The target is C-type lectin domain family 10 member A-like from Mya arenaria, possibly a single domain of it.

Target sequence: MKGEILIIGLFLVSLPDTSLATDCPDGWMAYNASCYLFAHDSMHYVEAEKFCEHLHSHLVRIDTQEESIFLSSFLADIKDPYHWIGLTDDVIEGQWKWHDTDQVATFTNWWTGQPDGLRNANCVIIHAALQYKWTDQGCQESFKPLCEIAGAVIGHEVEVFG

Starting minibinder sequence: MKWIVIIYLSLSPYRYRGERIKGKPNPKYEKEVIRRLKKAIRKARKEKTFAKVEFPGVDSKEDAEAMGVIAQDWSEKNGLAAIVIIREED

Computed backbone of the complex, before any changes:
Amino acid sequence: MKGEILIIGLFLVSLPDTSLATDCPDGWMAYNASCYLFAHDSMHYVEAEKFCEHLHSHLVRIDTQEESIFLSSFLADIKDPYHWIGLTDDVIEGQWKWHDTDQVATFTNWWTGQPDGLRNANCVIIHAALQYKWTDQGCQESFKPLCEIAGAVIGHEVEVFG
Amino acid sequence: MKWIVIIYLSLSPYRYRGERIKGKPNPKYEKEVIRRLKKAIRKARKEKTFAKVEFPGVDSKEDAEAMGVIAQDWSEKNGLAAIVIIREED
Repeated sequence: MKGEILIIGLFLVSLPDTSLATDCPDGWMAYNASCYLFAHDSMHYVEAEKFCEHLHSHLVRIDTQEESIFLSSFLADIKDPYHWIGLTDDVIEGQWKWHDTDQVATFTNWWTGQPDGLRNANCVIIHAALQYKWTDQGCQESFKPLCEIAGAVIGHEVEVFG
Repeated sequence: MKWIVIIYLSLSPYRYRGERIKGKPNPKYEKEVIRRLKKAIRKARKEKTFAKVEFPGVDSKEDAEAMGVIAQDWSEKNGLAAIVIIREED
């Protein structure tokens, strides 16, 4: 990548009534009732968890294929190669749980042959070179956090066009 | 050197206080950009997913920014949220 990537977020639409929509912090990207931050600095997994927590968020939880496809598409378009997600098996080996809900993942997007069962690979990244599928990694590796504020729609209903 | 404009639209009304593109709209691109946005929205509603439009092969960054401004302006007027990526083409 030789050129400039300009990521410009969504407009704030000023509505005359009291209708509410997702209101993401500056620098965060809005999609489908969530806000996402693609952090700039690589860090160890625990530091990445704390980084997101300090921003009142959590490492991303990917619950659906639609969410996975969106994130993969966007990461490919901005050419951003590797991100920590909120999935670990550090409590019970082989049981992959989302950090923010403490629930076992039901949707997964593992690269073929992953996770490979290694004891020292209890954390997970989205891997650009593997079609943005997931691989387990050592939690002491350094990757950029992907933070999420899930369910950011507050108060009143959000109208859907269609 | 060529540029690509990539536009993502959420089908849910979203408010976002991010930066607007710092360019001027160019009437040259208005009809085509809006046509493509409308088509992508119809497809995304049918498929219950996000809308995405790509414009590869743009001759300059200034032209790419003009297209992005059109997309942001049109989306705002229609109560939609647009994310615009502008970069050099591979």

Every structure and outcome here comes from computational prediction of the binding interface, and none has been measured.

## Design 1

Q: Binder S12 sits in a loop and only grazes target N32. Is S12T predicted to raise, lower or preserve binding?

A: It raises predicted binding greatly, and this design becomes the parent sequence. T12 has no steady contact, but the binder shifts: its P13 meets target V160, its R15 meets target I154, and its Y14 hydrogen-bonds to the backbone of target Y31. The branched threonine may act indirectly, by shaping the loop.

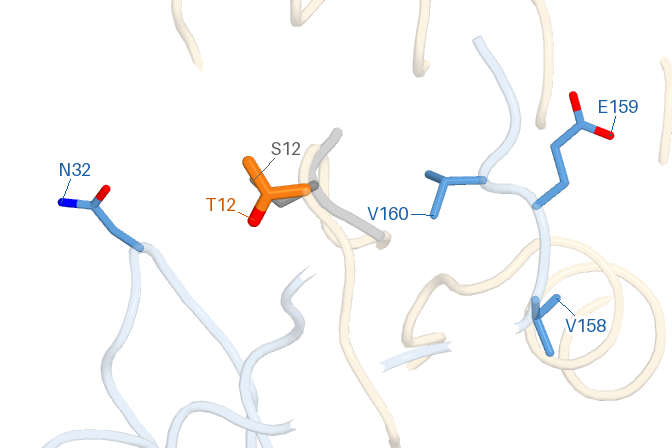
S12T near target N32 and V158 to V160, with the old side chain gray, the new one orange and target residues blue. Only one of the repeated predictions is pictured each time, with dashes for its possible hydrogen bonds; the text follows the consensus of the predictions, so the two can differ.

## Design 2

Q: In the binder's loop, Y16 and G18 skim target G27. On its strands, E54 lies near the like-charged target D77, and I83 rests on target M29 and F74. Does Y16S/G18Q/E54V/I83Y impair predicted binding?

A: No, it improves it, and all four mutations carry forward. S16 contacts target C24 and hydrogen-bonds to the backbone of target W28, while binder R17 gains a backbone bond to target G27. Y83 keeps the same partners, Q18 stays peripheral, and a few contacts with target I154, V160 and F161 go. V54 plausibly helps by removing charge repulsion, though its share cannot be separated.

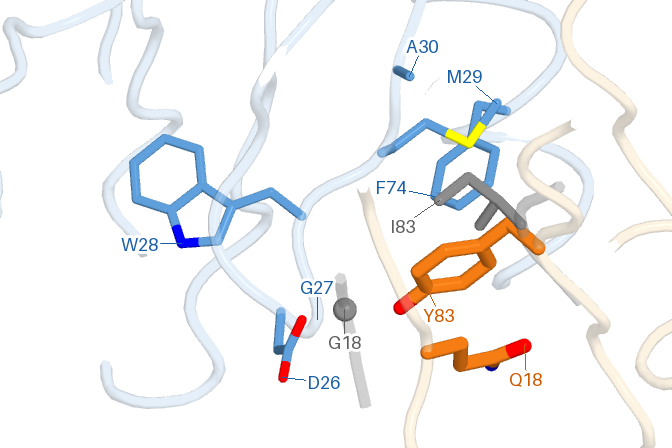
I83Y and G18Q with target G27, W28, M29 and F74.

## Design 3

Q: Binder P13 touches target A21 and pairs backbones with target T22. Binder E19 has no steady partner, and Y83 lies against target M29 and F74. How should P13A/E19P/Y83H rank against the parent sequence?

A: Above it in predicted binding, so this becomes the new parent sequence. A13 keeps proline's contacts and adds packing and a backbone hydrogen bond with target H156, while binder T12 settles against target G155, H156 and E157. H83 retains both partners, and P19 grazes target G27. Alanine has the backbone NH that proline lacks, which may help the loop pair with two target segments, but the mutations are not tested separately.

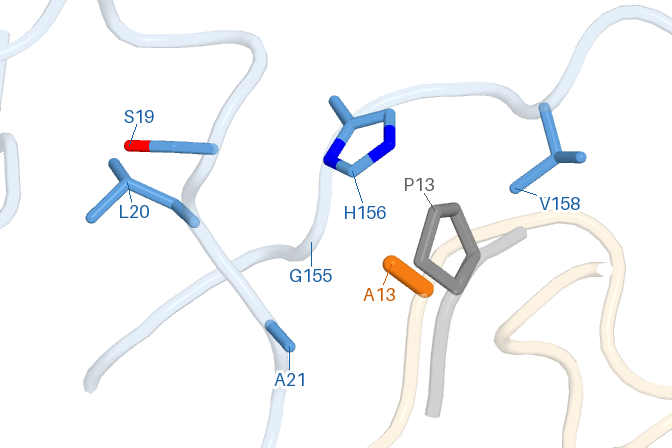
P13A with target A21, G155 and H156.

## Design 4

Q: Binder A13 bridges target T22 and H156, and Y14 hydrogen-bonds to the target backbone at Y31, A33 and S34. Binder S16 touches target C24, and I41, on the first helix, touches target V160. Would A13Q/Y14T/S16L/I41W outcompete the parent sequence?

A: No, it is predicted to lose heavily. The binder shifts, with Q13 on target I154 and H156, L16 on target D26, and W41 on target F161. The hydrogen bonds from positions 13 and 14 vanish. Threonine is probably too short to replace tyrosine, although any of the mutations could contribute.

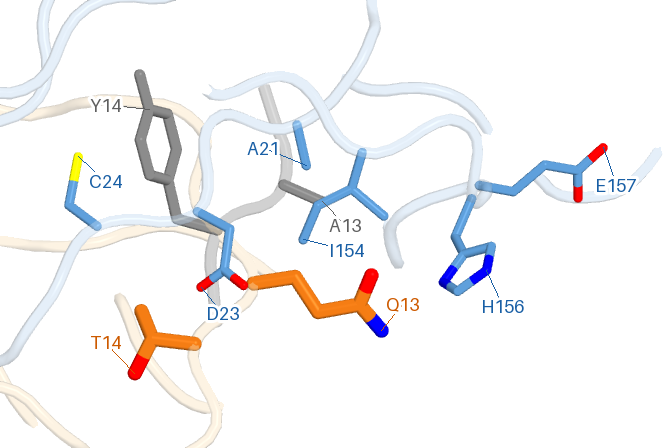
A13Q and Y14T near target D23, C24, I154 and H156, with the old binder laid onto the new pose.

## Design 5

Q: Binder T12 and A13 both contact target H156, Q18 brushes target G27, and K61, on the second helix, has no steady partner. Is T12S/A13K/Q18G/K61E expected to raise, lower or preserve binding?

A: It lowers predicted binding sharply. In a shifted pose, S12, G18 and E61 have no steady contacts, K13 only skims target S19 and T22, and binder Y14 loses target C24, A30 and Y31. The changes at 12 and 13 are the likeliest cause, since those residues had the most contact to lose.

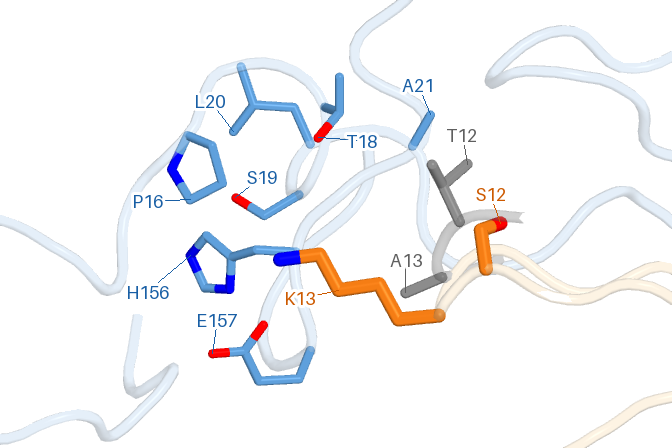
A13K and T12S with target S19, A21, H156 and E157.

## Design 6

Q: Binder Y8, on the first strand, lies against target M29, F70 and F74 and hydrogen-bonds to target S73 and D77. Binder R15 bonds to the target backbone at S19 and T22, S16 touches target C24, and K48 grazes target E66. Does Y8E/R15A/S16N/K48S impair binding?

A: Yes, predicted binding is severely impaired. No reliable placement emerges, so the new contacts are unknown. One plausible problem is that E8 puts a negative charge on a hydrophobic patch beside target D77.

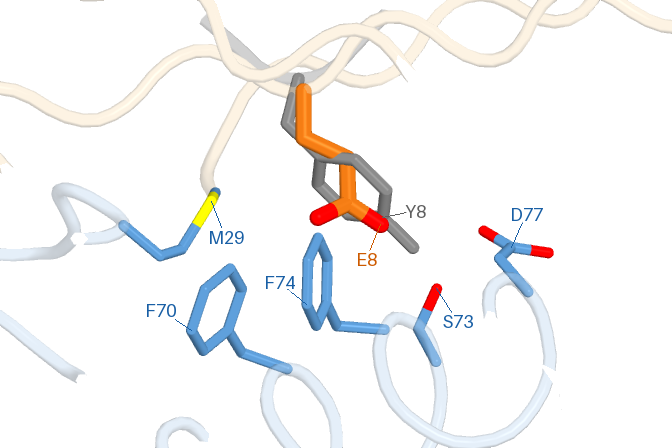
Y8E laid onto the earlier design's pose, with target M29, F70, S73, F74 and D77.

## Design 7

Q: Binder N78, on the second helix, just reaches target V158 and E159. Where should N78V rank against the parent sequence?

A: About level in predicted binding, and the mutation is not kept. V78 nestles against target V158, and binder R42 gains target F161. Pairing two valines makes chemical sense, but extra packing here seems to add little.

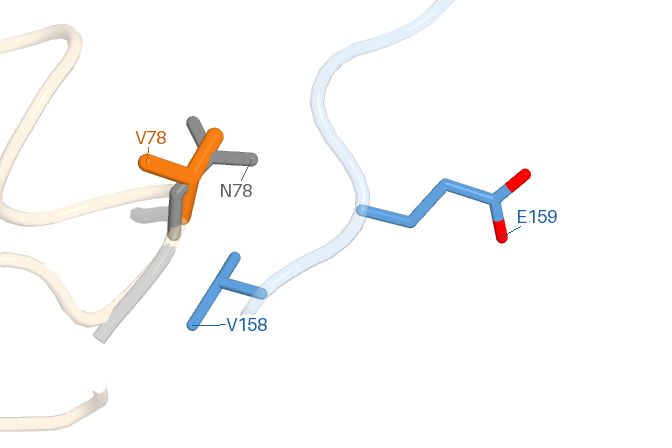
N78V with target V158 and E159.

## Design 8

Q: Binder R15 lies along target A21 and D23 and hydrogen-bonds to the target backbone at S19 and T22. Would R15H outcompete the parent sequence?

A: No, it is expected to lose. H15 makes only glancing contact with target A21 to C24, and binder T12 comes away from target G155 to E157. Arginine's long, flexible side chain probably helps seat the whole loop in a way that a compact ring cannot.

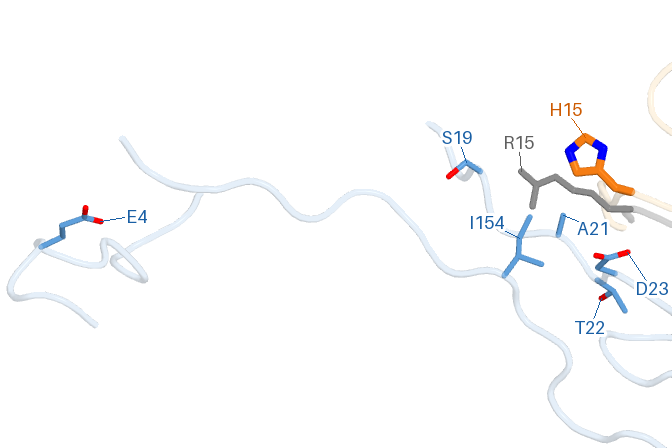
R15H with target S19, A21, T22 and D23.

## Design 9

Q: Binder T12 and A13 hold target H156, P19 skims target G27, and H83 contacts target M29 and F74. Does T12S/A13P/P19K/H83N raise, lower or preserve modelled binding?

A: It lowers it. The binder moves, bringing S12 to target N32 and P13 to target A33. K19 has no steady partner, and N83 keeps only target M29. Restoring the starting residues at 12 and 13 may undo the loop's fit against target H156, and the loss of target F74 may also matter.

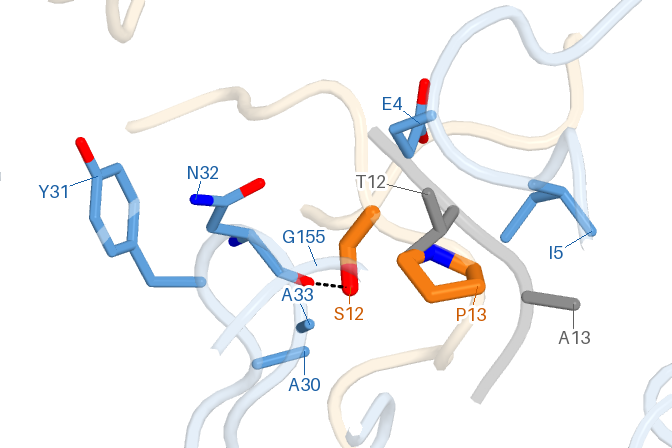
A13P and T12S with target N32, A33 and G155.

## Design 10

Q: On the binder's strands, F50 covers target Y31, I69, F70 and S73, and I85 meets target F74, D77 and I78. Binder S16 touches target C24. Does S16E/F50V/I85E impair binding?

A: Yes, predicted binding falls steeply, and the binder cannot be placed with confidence. Valine probably underfills the space of F50, while E85 would bring charge to a largely hydrophobic surface next to target D77. Neither explanation is tested alone.

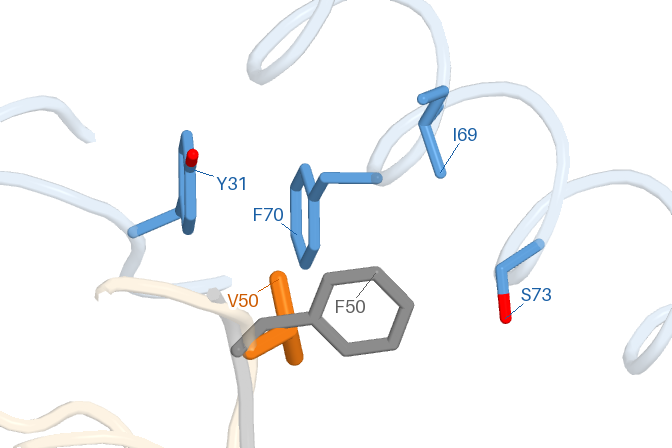
F50V laid onto the earlier design's pose, with target Y31, I69, F70 and S73.

## Design 11

Q: Binder R15 bonds to target S19 and T22, and I85 rests on target F74, D77 and I78. Binder P19 grazes target G27, as N78 does target V158 and E159. How should R15Q/P19Q/N78H/I85L rank against the parent sequence?

A: Far below it in predicted binding. L85 keeps the same partners, H78 finds target F161, and Q19 has no steady contact. Q15 loses the hydrogen bonds of R15, and binder A13 loses its backbone bond to target H156. As in design 8, replacing the arginine appears to loosen the loop, though the other mutations may add to the damage.

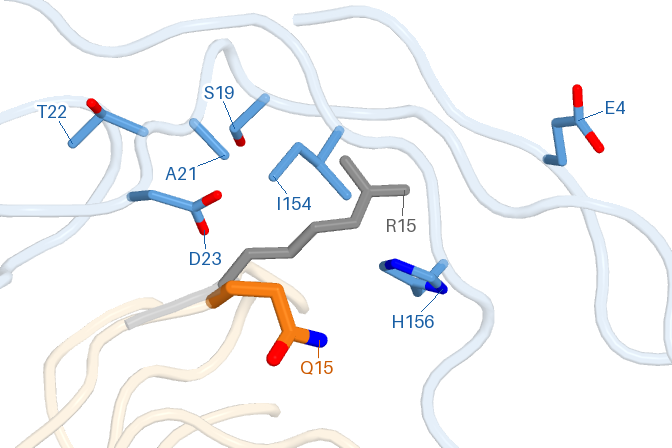
R15Q with target S19, T22, D23 and H156.

## Design 12

Q: Binder A13 fits against target A21 and H156 and pairs backbones with target T22 and H156. Would A13G outcompete the parent sequence?

A: No, the prediction has it losing. G13 merely brushes target A21, and binder T12 trades target G155 to E157 for target N32. Removing a methyl group thus costs backbone bonds as well as packing, perhaps because glycine leaves the loop too flexible.

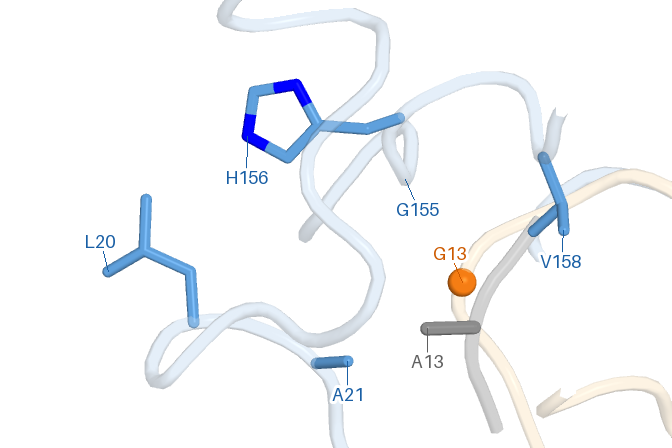
A13G with target A21, G155 and H156.

## Design 13

Q: Binder Y8 and F50 cover the target helix around F70 and S73, K38 lies on target V160 and F161, and A81 grazes target A30. Is Y8R/K38Q/F50Q/A81N predicted to raise, lower or preserve binding?

A: It lowers predicted binding greatly, and the pose changes. R8 forms a salt bridge with target D77 and keeps target S73 and F74, but loses target M29 and F70. Q50 makes only faint contact, and Q38 and N81 have no steady partners. The salt bridge apparently cannot offset the lost packing, much of it aromatic.

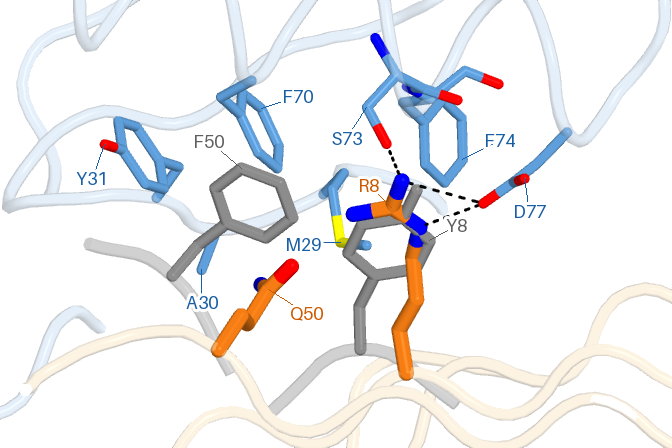
Y8R and F50Q with target M29, F70, S73, F74 and D77.

## Design 14

Q: Binder Y14 and R15 both hydrogen-bond to the target backbone and flank target T22. Binder I6 touches target D77, and W74 touches target V160. Does I6F/Y14I/R15I/W74F impair binding?

A: Yes, computed binding is much weaker. F6 still meets target D77, but binder F74 only skims target V160 and F161. I14 and I15 hardly reach target C24, and binder A13 loses its bond to target T22. A new salt bridge from binder R45 to target E157 does not compensate. Isoleucine probably lacks the reach and polar groups these loop positions need.

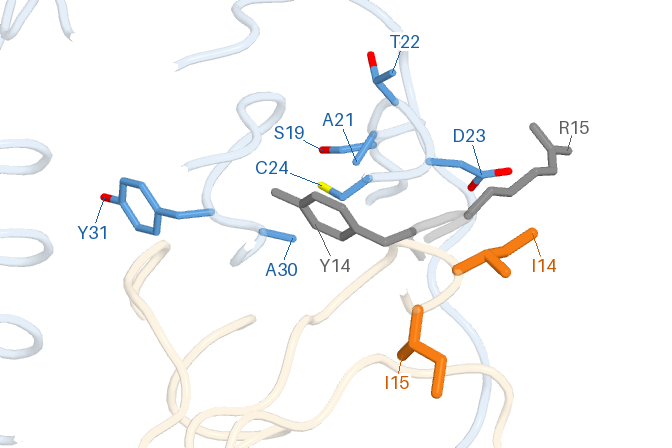
Y14I and R15I with target S19, T22, C24 and Y31.

## Design 15

Q: Binder R15 spans target S19, A21, T22 and D23. Where should R15Y rank against the parent sequence?

A: Far below it in predicted binding. Y15 lies against target D23 and pairs backbones with target C24 in place of T22. The bond to target S19 disappears, and binder T12 loses target H156 and E157. Size alone seems insufficient, and the ring may pull the loop out of register.

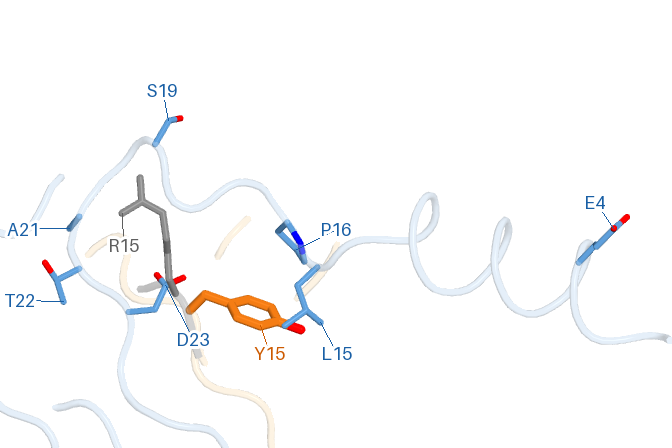
R15Y with target S19, A21, T22 and D23.

## Design 16

Q: Binder H83, on the third strand, sits against target M29 and F74. Would H83N alone outcompete the parent sequence?

A: No, it is predicted to lose by a wide margin. N83 keeps only target M29, and binder T12 leaves target G155 to E157. Isoleucine, tyrosine and histidine all reach target F74, so asparagine may be too small and polar. Design 9 includes this mutation yet suffers less, a difference the contacts do not clearly explain.

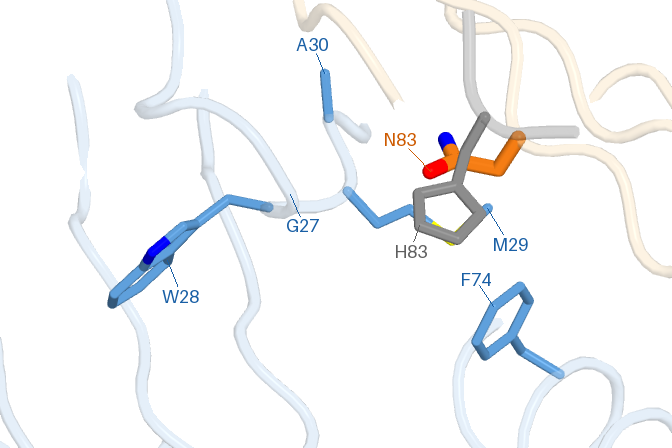
H83N with target M29 and F74.

## Design 17

Q: Binder T12 lies along target G155 to E157, Y14 bonds to the target backbone at Y31, A33 and S34, and R45 bonds to that of target V158. Does T12W/Y14I/R45M raise, lower or preserve predicted binding?

A: It lowers it sharply. The binder shifts, with W12 on target N32 and A33, M45 on target V160, and I14 only grazing target T22. Binder A13 loses both backbone bonds. The missing tyrosine is a likely contributor, and tryptophan may be too bulky for threonine's place.

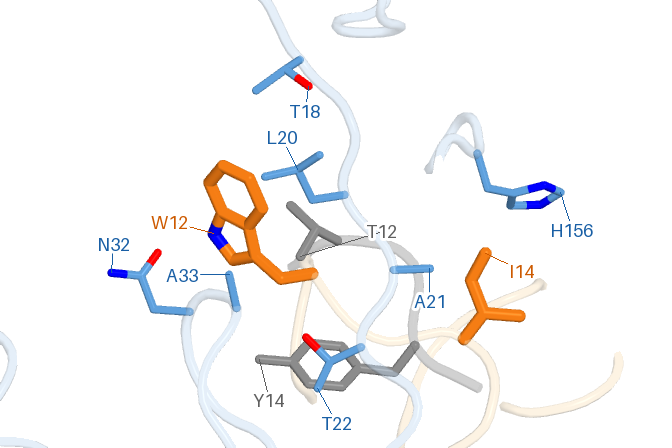
Y14I and T12W with target T22, N32, A33 and H156.

## What the target wants

The best sequence is design 3, predicted to bind far better than the start and with a confidently modelled interface. It carries S12T/P13A/Y16S/G18Q/E19P/E54V/I83H.

Final sequence: MKWIVIIYLSLTAYRSRQPRIKGKPNPKYEKEVIRRLKKAIRKARKEKTFAKVVFPGVDSKEDAEAMGVIAQDWSEKNGLAAHVIIREED

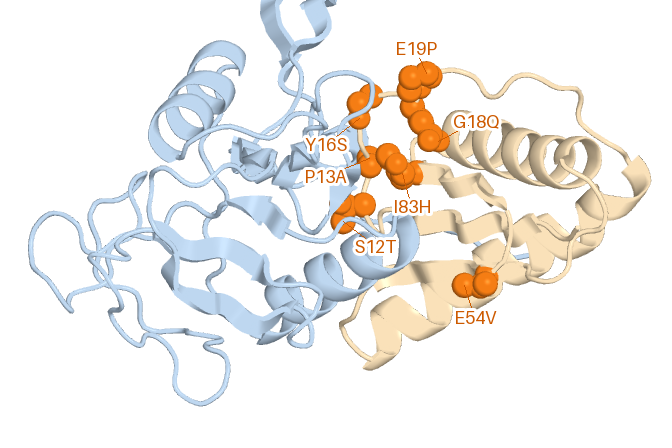
The final complex, with the target pale blue, the binder pale orange and side chains that differ from the start as orange spheres.

The predictions favor a binder whose strands cover target M29, Y31 and the helix from I69 to I78 with aromatic and hydrophobic side chains. That means tyrosine at binder position 8 for both packing and hydrogen bonds, phenylalanine at 50, an aliphatic residue such as isoleucine at 85, and a residue at 83 that reaches both target M29 and F74. Near target D77, the favored binder keeps the salt bridge from its K52 and is uncharged at 54.

They also favor a closely fitted binder loop: threonine at 12, alanine at 13 to pair with target T22 and H156, tyrosine at 14 to reach the target backbone, and arginine at 15. Single mutations support the choices at 12, 13, 15 and 83, while the rest are inferred from contacts and combined changes. The binder's helices add contacts with target V158 to F161, although more packing from position 78 brings no predicted gain.

The predictions argue against acidic residues at binder positions 8 and 85, loss of the rings at 8, 14 and 50, asparagine at 83, glycine or long side chains at 13, and every replacement tried for R15. Within the loop, one mutation often costs its neighbors their contacts too.